Side-chain substitutions in a nanobody against an Rrf2 family regulator

The target was a BadM/Rrf2 family transcriptional regulator from Burkholderiales. Its site spanned helices and adjoining loops, mixing hydrophobic side chains with charged ones. Every structure and binding outcome described here was computed rather than measured.

Target sequence: MRLTDYTDYALRVLMHLGAHPGEIITSREISQAHGISHNHLTKIVHQLGQLGVLSNLRGRAGGIRLARPPEQIMLGAVIRMTEPDFQMVECFAQDNTCTLAGRCKLKGLLLDATEAYLAKLDQVPLSTLLTPCARLTLPIT

Starting nanobody: QLQLVESGGGLVQAGGSMRLSCAASRNIYGYIMGWHRQAPGKQRELVAKIIIDLTAYADSVKGRFTISRDNTKNTVYLQMNSLKVEDTAVYYCAATDKVYRVTYWGQGTQVTVSS

Computed backbone of the complex, before any changes:
């Protein structure tokens, strides 16, 4: 299982804004700091704006800033919104033709593991990621 | 599977308020719950969605509609204020599970806003 580049970039945008509380940051600054294409950044800003986690301010002094406290933005909620799916194996697909009973048990175990992975992230606020990496505690419970 | 039943629709005057409910047959935690609507002759459109503590709204309803949920009752609500004639549609509840790659739909409830 691998998060998409879109989700990785969305998390980078949120961490960047969280590290600059109250500041208005231009799309150019974020694009340059994190190597995010204009196309991806435009889509990310739009989606995260609709989720109420970003504010997009118009005008010549415009830009983006965090619209909610980082402690109120749960990583699992963001990841569930930005990922297209969490298909670990082909047998998760709706059009899959599983033919063996052993694959049904494996499918069940992998689905449970996938939900456990997401459930841990659901309890992690963005604020947890804003501490320095050199002293990072793994707070996922 | 997961069953969704909408209620609370009906006739309301423009400027009025209405609350829709969507009862789920089991726990809705981890689902992307949403309200969609379809006006006559138009495509179904997203109105609002909620996952955990994040919400998103269509631009046409932002500031007027509020989505919320009660996990203890497995119920999602749509509070609709300052209703307009343009809000007239069949409103559908949806539950999307991206782990199982499935979307469940309710039967819909009619909302009619008269001028």
């Amino acid at each position: 299982m691998r998060l998409t580049d879109y989700t990785d970039y969305a998390l980078r945008v949120l961490m960047h804004l969280g590290a600059h509380p109250g500041e208005i940051i231009t799309s150019r600054e974020i694009s340059q700091a994190h190597g995010i294409s204009h196309n991806h950044l435009t889509k990310i800003v739009h989606q995260l704006g609709q989720l109420g986690v970003l504010s997009n301010l118009r005008g010549r002094a415009g830009g983006i800033r965090l619209a909610r406290p980082p402690e109120q933005i749960m990583l699992g909620a963001v990841i569930r919104m930005t990922e297209p799916d969490f298909q670990m194996v082909e047998c998760f697909a709706q059009d899959n033709t599983c033919t063996l009973a052993g694959r049904c048990k494996l499918k069940g175990l992998l689905l449970d593991a996938t939900e456990a992975y997401l459930a841990k992230l659901d309890q992690v606020p963005l604020s947890t990621l804003l501490t320095p990496c050199a002293r990072l505690t793994l707070p996922i419970t | 599977q997961l069953q969704l039943v909408e209620s609370g629709g009906g006739l309301v005057q423009a400027g009025g308020s209405m609350r829709l409910s969507c009862a789920a047959s089991r726990n809705i935690y981890g689902y992307i719950m949403g309200w969609h609507r379809q006006a006559p002759g138009k495509q179904r459109e997203l109105v609002a969605k909620i996952i955990i503590d994040l919400t998103a709204y269509a631009d046409s309803v932002k500031g007027r509609f509020t989505i919320s949920r009660d996990n203890t009752k497995n119920t999602v609500y749509l509070q609709m204020n300052s209703l307009k004639v343009e809000d007239t549609a069949v409103y559908y509840c949806a539950a999307t599970d991206k782990v199982y790659r499935v979307t469940y739909w309710g039967q819909g409830t009619q909302v009619t806003v008269s001028s």

Residues were numbered sequentially along each chain, without an antibody scheme. Each design was built on the best so far, called the reference, which at first was the starting nanobody.

1. The binder with I52G and K98R was predicted to be a far weaker hit than the reference. Binder Ile52 had rested against target Ala77 and Asp122, while binder Lys98 had hydrogen-bonded to the target backbone at Arg80 and Glu83. The variant could not be placed reliably, so lost packing at the glycine was only a plausible cause.

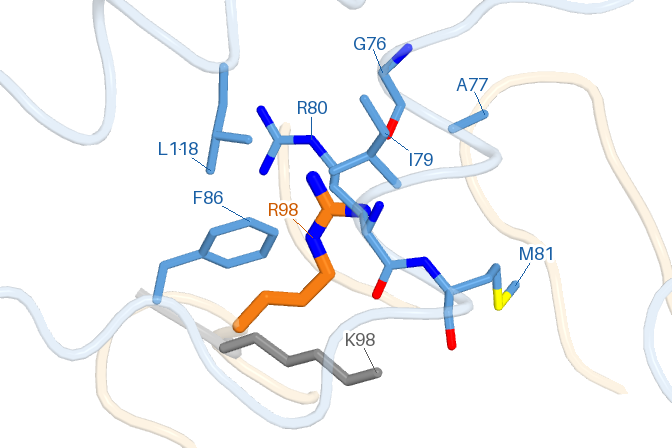
K98R laid onto the reference pose, with the old side chain gray, the new one orange and target residues, including Arg80, Met81 and Phe86, blue. Here and below, any dashes link polar atoms that lie close in one sampled model; a bond that most other predictions lack is treated as absent in the text.

2. According to the prediction, the I52S, D53G, K98R and R101K variant bound far worse than the reference. Besides shrinking binder Ile52, it replaced binder Arg101, which had contacted target Asp85 and hydrogen-bonded to Gln87. No dependable binding arrangement emerged to show whether lysine could do the same.

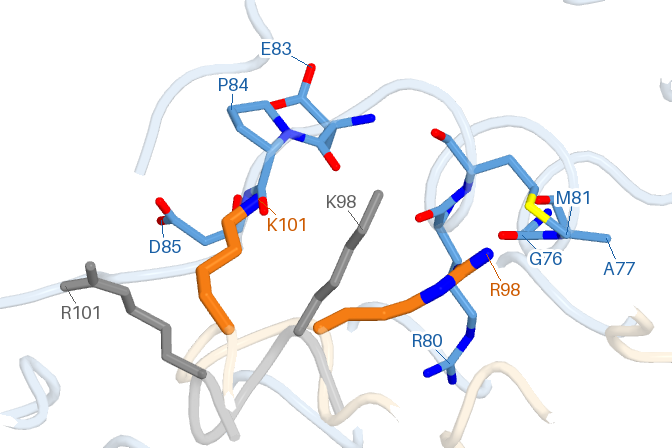
K98R and R101K laid onto the reference pose, with target Arg80, Glu83 and Asp85.

3. When introduced together, G30Y, K49I, K98W and Y100I greatly impaired predicted binding. Binder Gly30 and Lys98 had both hydrogen-bonded to target Arg80, while binder Lys49 and Tyr100 had met target Met81 and Leu111, respectively. Two new aromatic side chains may have crowded this region, although their placement was uncertain.

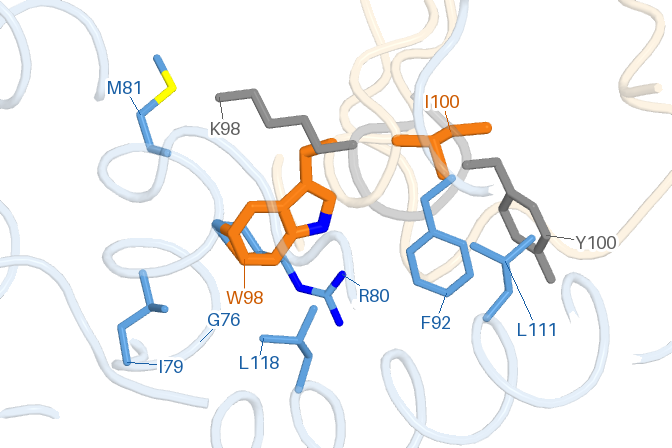
K98W and Y100I with target Arg80, Met81 and Leu111.

4. The I32L, D53E, A56G and K98R variant was expected to bind about as strongly as the reference, which stayed unchanged. Binder Leu32 preserved contact with target Met81, and binder Glu53 exchanged a hydrogen bond to target Arg68 for one to the Met74 backbone. Binder Arg98 bonded to the target backbone at Arg80, Met81 and Glu83, suggesting that arginine could stand in for lysine.

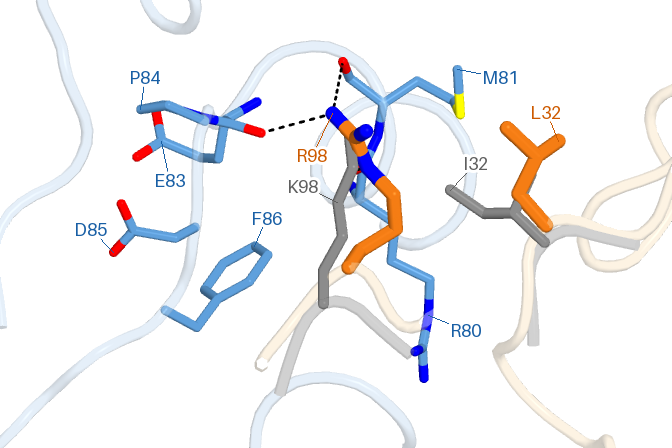
K98R and I32L with target Arg80, Met81 and Glu83.

5. With Y29N, I50V, D53P and Y57F, binding was predicted to be poorer. Binder Tyr29 had engaged target Asp122 and Gln123, and the backbone of binder Asp53 had hydrogen-bonded to target Arg68. Proline restricts backbone shape and might have distorted CDR2, but the complex was too uncertain to tell.

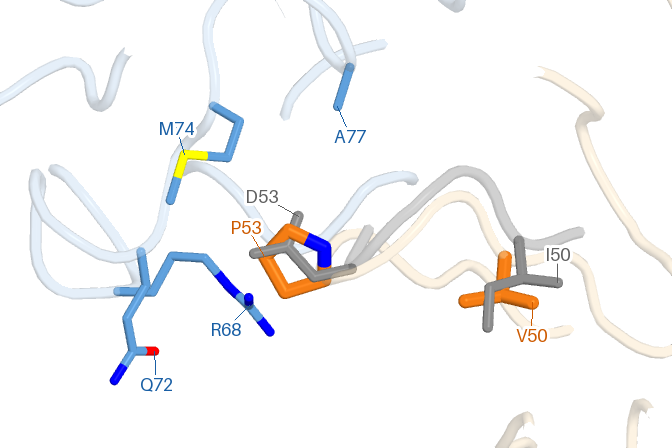
D53P and I50V with target Arg68, Met74 and Ala77.

6. The I32L and Y100R variant showed better predicted binding and became the reference. Binder Leu32 still lay against target Met81. Binder Arg100 kept tyrosine's contact with target Leu111 and added a salt bridge to Glu115. Arginine's hydrocarbon stem and positive tip seemed suited to a hydrophobic spot bordered by acids, although neither substitution was tested alone.

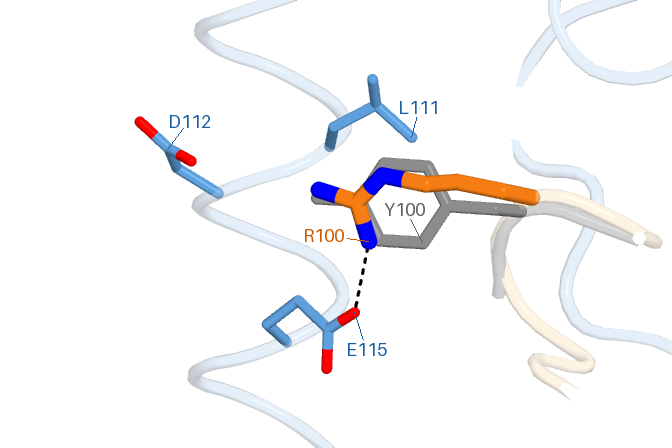
Y100R with target Leu111, Asp112 and Glu115.

7. The binder with K49I and I51E was a weaker predicted hit than the reference. Both positions kept their partners: target Met81 for binder residue 49, and target Arg80 and Met81 for residue 51. The contacts therefore did not explain the decline, though burying a carboxylate against methionine may have been costly.

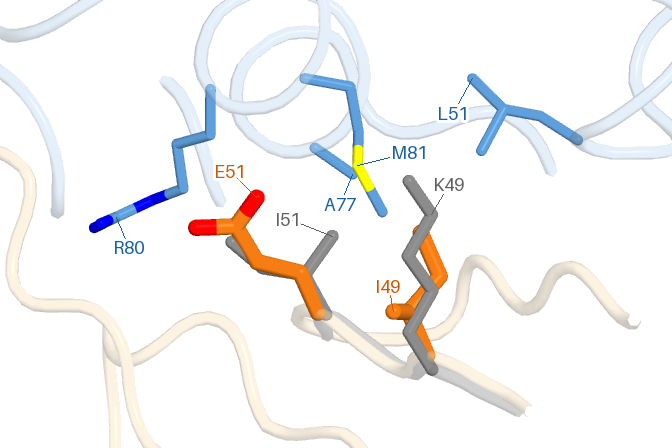
I51E and K49I with target Leu51, Arg80 and Met81.

8. According to the prediction, the G30Y, I51L, K98Y and R101D variant bound far worse than the reference. Its position on the target was unresolved. Tyrosine probably could not reproduce the hydrogen bonds from binder Lys98 to the target backbone at Arg80, Met81 and Glu83, but the other substitutions could also have contributed.

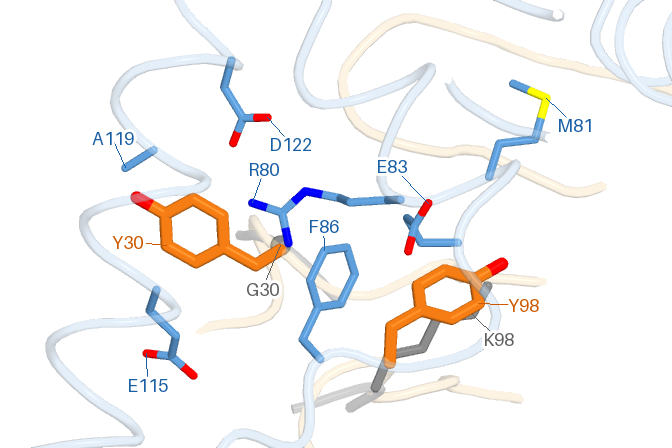
K98Y and G30Y with target Arg80, Glu83 and Asp122.

9. Introducing D97N and K98R improved predicted binding, and both were carried forward. Binder Asp97 had lacked a steady partner, whereas Asn97 hydrogen-bonded to target Glu115. Binder Arg98 retained bonds to the target backbone at Arg80 and Glu83 and leaned against Met81. An amide can donate a hydrogen bond to a carboxylate that aspartate would repel, which offered one explanation for the gain.

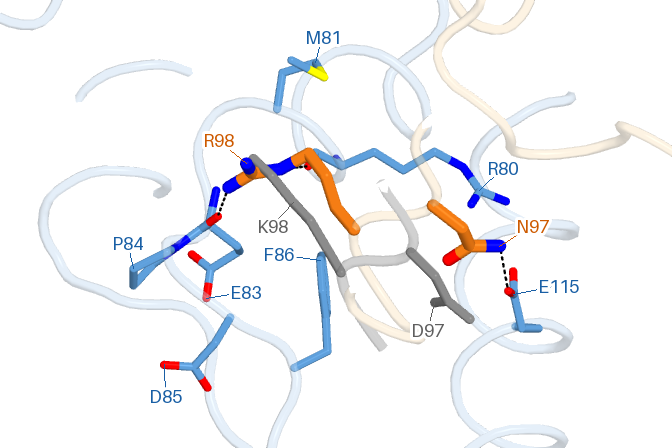
K98R and D97N with target Arg80, Glu83 and Glu115.

10. The I52Y and T55E variant was expected to bind far less strongly. Binder Ile52 had nestled among target Met74, Ala77 and Asp122, while binder Thr55 had only grazed the surface. Tyrosine may have been too large for that space, though no trustworthy complex was obtained.

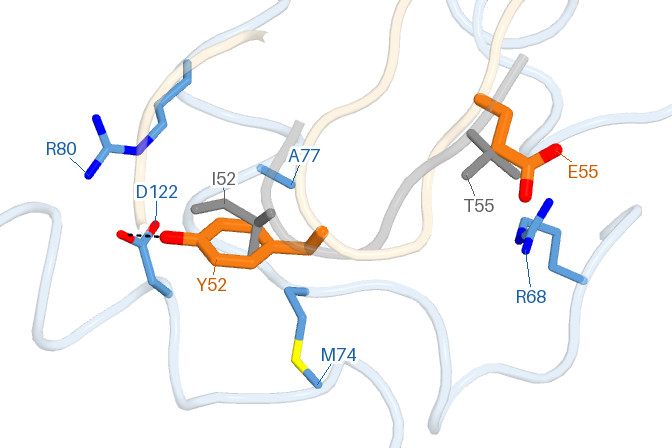
I52Y and T55E with target Arg68, Met74, Ala77 and Asp122.

11. With I28V and N97D, modelled binding was poorer. Binder residue 28 had no lasting target contact in either form. Restoring binder Asp97 replaced the hydrogen bond to target Glu115 with a close approach of like charges, and binder Arg100 lost its salt bridge to that glutamate. This strengthened the case for a neutral amide at position 97.

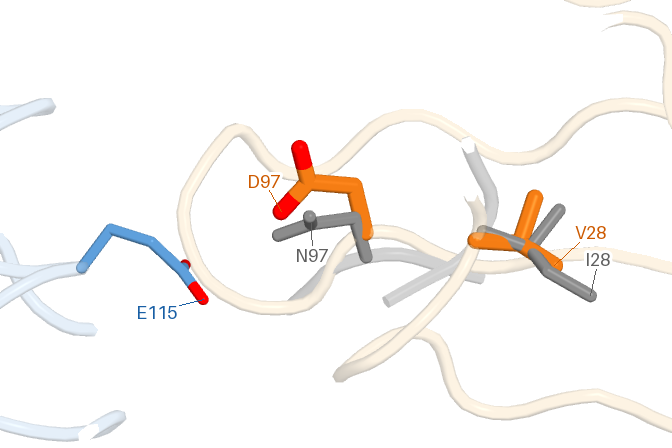
N97D and I28V with target Glu115.

12. The G30A, M33I, A56G and R101E variant showed better computed binding and became the reference. Binder Ala30, Gly56 and Glu101 only skimmed the target, and Ile33 had no steady partner there. Binder Ala56's contact with target Leu51 disappeared, as did binder Arg101's hydrogen bond to the target Phe92 backbone. The contacts did not account for the improvement.

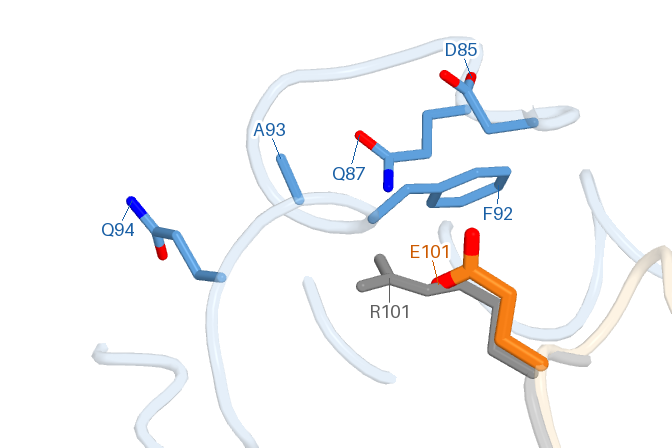
R101E with target Asp85, Gln87 and Phe92.

13. The binder with A30G, I52G, T55P and E101R was predicted to be a weaker hit than the reference. Binder Gly30 regained a backbone hydrogen bond to target Arg80, but binder Gly52 gave up isoleucine's contacts with target Met74, Ala77 and Asp122. Its neighbors Ile51 and Asp53 also lost contacts, pointing to looser CDR2 packing as a possible cause.

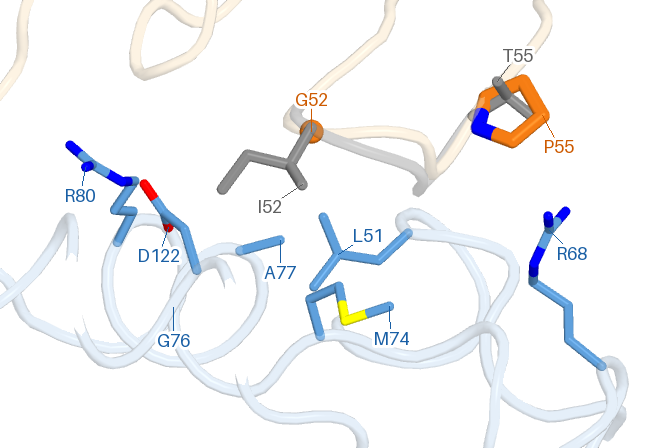
I52G and T55P with target Met74, Ala77 and Asp122.

14. According to the prediction, the K49I and I52Y variant bound far worse than the reference. Binder Lys49 had merely brushed target Gln50 and Leu51, whereas binder Ile52 had fitted against target Met74, Ala77 and Asp122. The variant found no reliable placement. Suspicion again fell on tyrosine's bulk, although K49I had also appeared only in unfavorable designs.

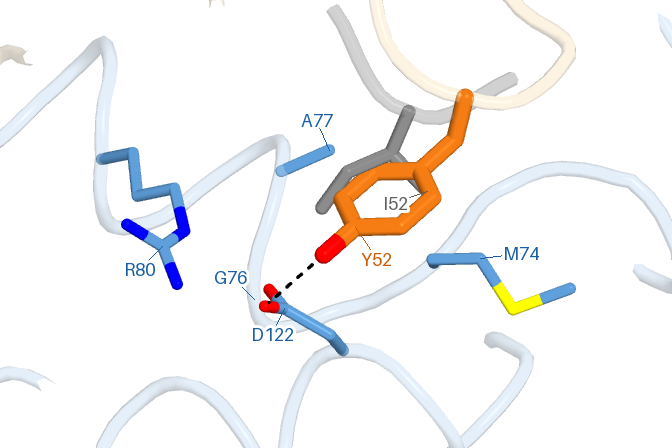
I52Y with target Met74, Ala77 and Asp122.

15. When introduced together, Y29R, A30Y, T55F and R98L impaired predicted binding. Binder Tyr30 settled against target Arg80, Ala119 and Asp122, and binder Phe55 against target Arg68. Binder Leu98 touched target Arg80 but lacked arginine's hydrogen bonds to the target backbone. The added packing apparently did not compensate for that loss.

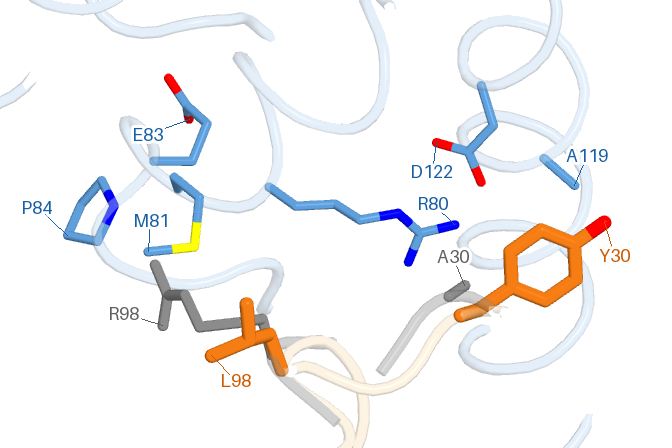
R98L and A30Y with target Arg80, Glu83 and Asp122.

Design 12 was the best overall, carrying G30A, I32L, M33I, A56G, D97N, K98R, Y100R and R101E. It was predicted to bind far better than the starting nanobody, with moderate confidence in the modelled interface.

Final sequence: QLQLVESGGGLVQAGGSMRLSCAASRNIYAYLIGWHRQAPGKQRELVAKIIIDLTGYADSVKGRFTISRDNTKNTVYLQMNSLKVEDTAVYYCAATNRVREVTYWGQGTQVTVSS

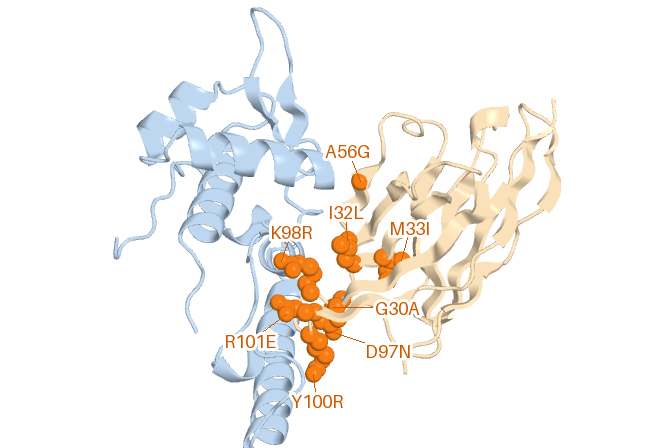
The final complex, with the target pale blue, the binder pale orange and side chains that differ from the start as orange spheres.

The predictions favored medium-sized aliphatic side chains at binder positions 32, 51, 52 and 54, together covering target Val53, Met74, Ala77 and Met81. In CDR3, they favored a neutral hydrogen-bond donor at 97 facing target Glu115, and a long basic side chain at 98 reaching the target backbone at Arg80 and Glu83. Binder Val99, never varied, lay against target Phe86, Thr114 and Glu115. Arginine suited binder position 100, contacting target Leu111 and pairing with a nearby acid, Asp112 in the final complex. The predictions disfavored designs with glycine, serine or tyrosine at binder position 52, aromatics or leucine at 98, acids at 51 or 97, tyrosine at 30 or isoleucine at 49. Because substitutions always came in groups, each preference remained an inference.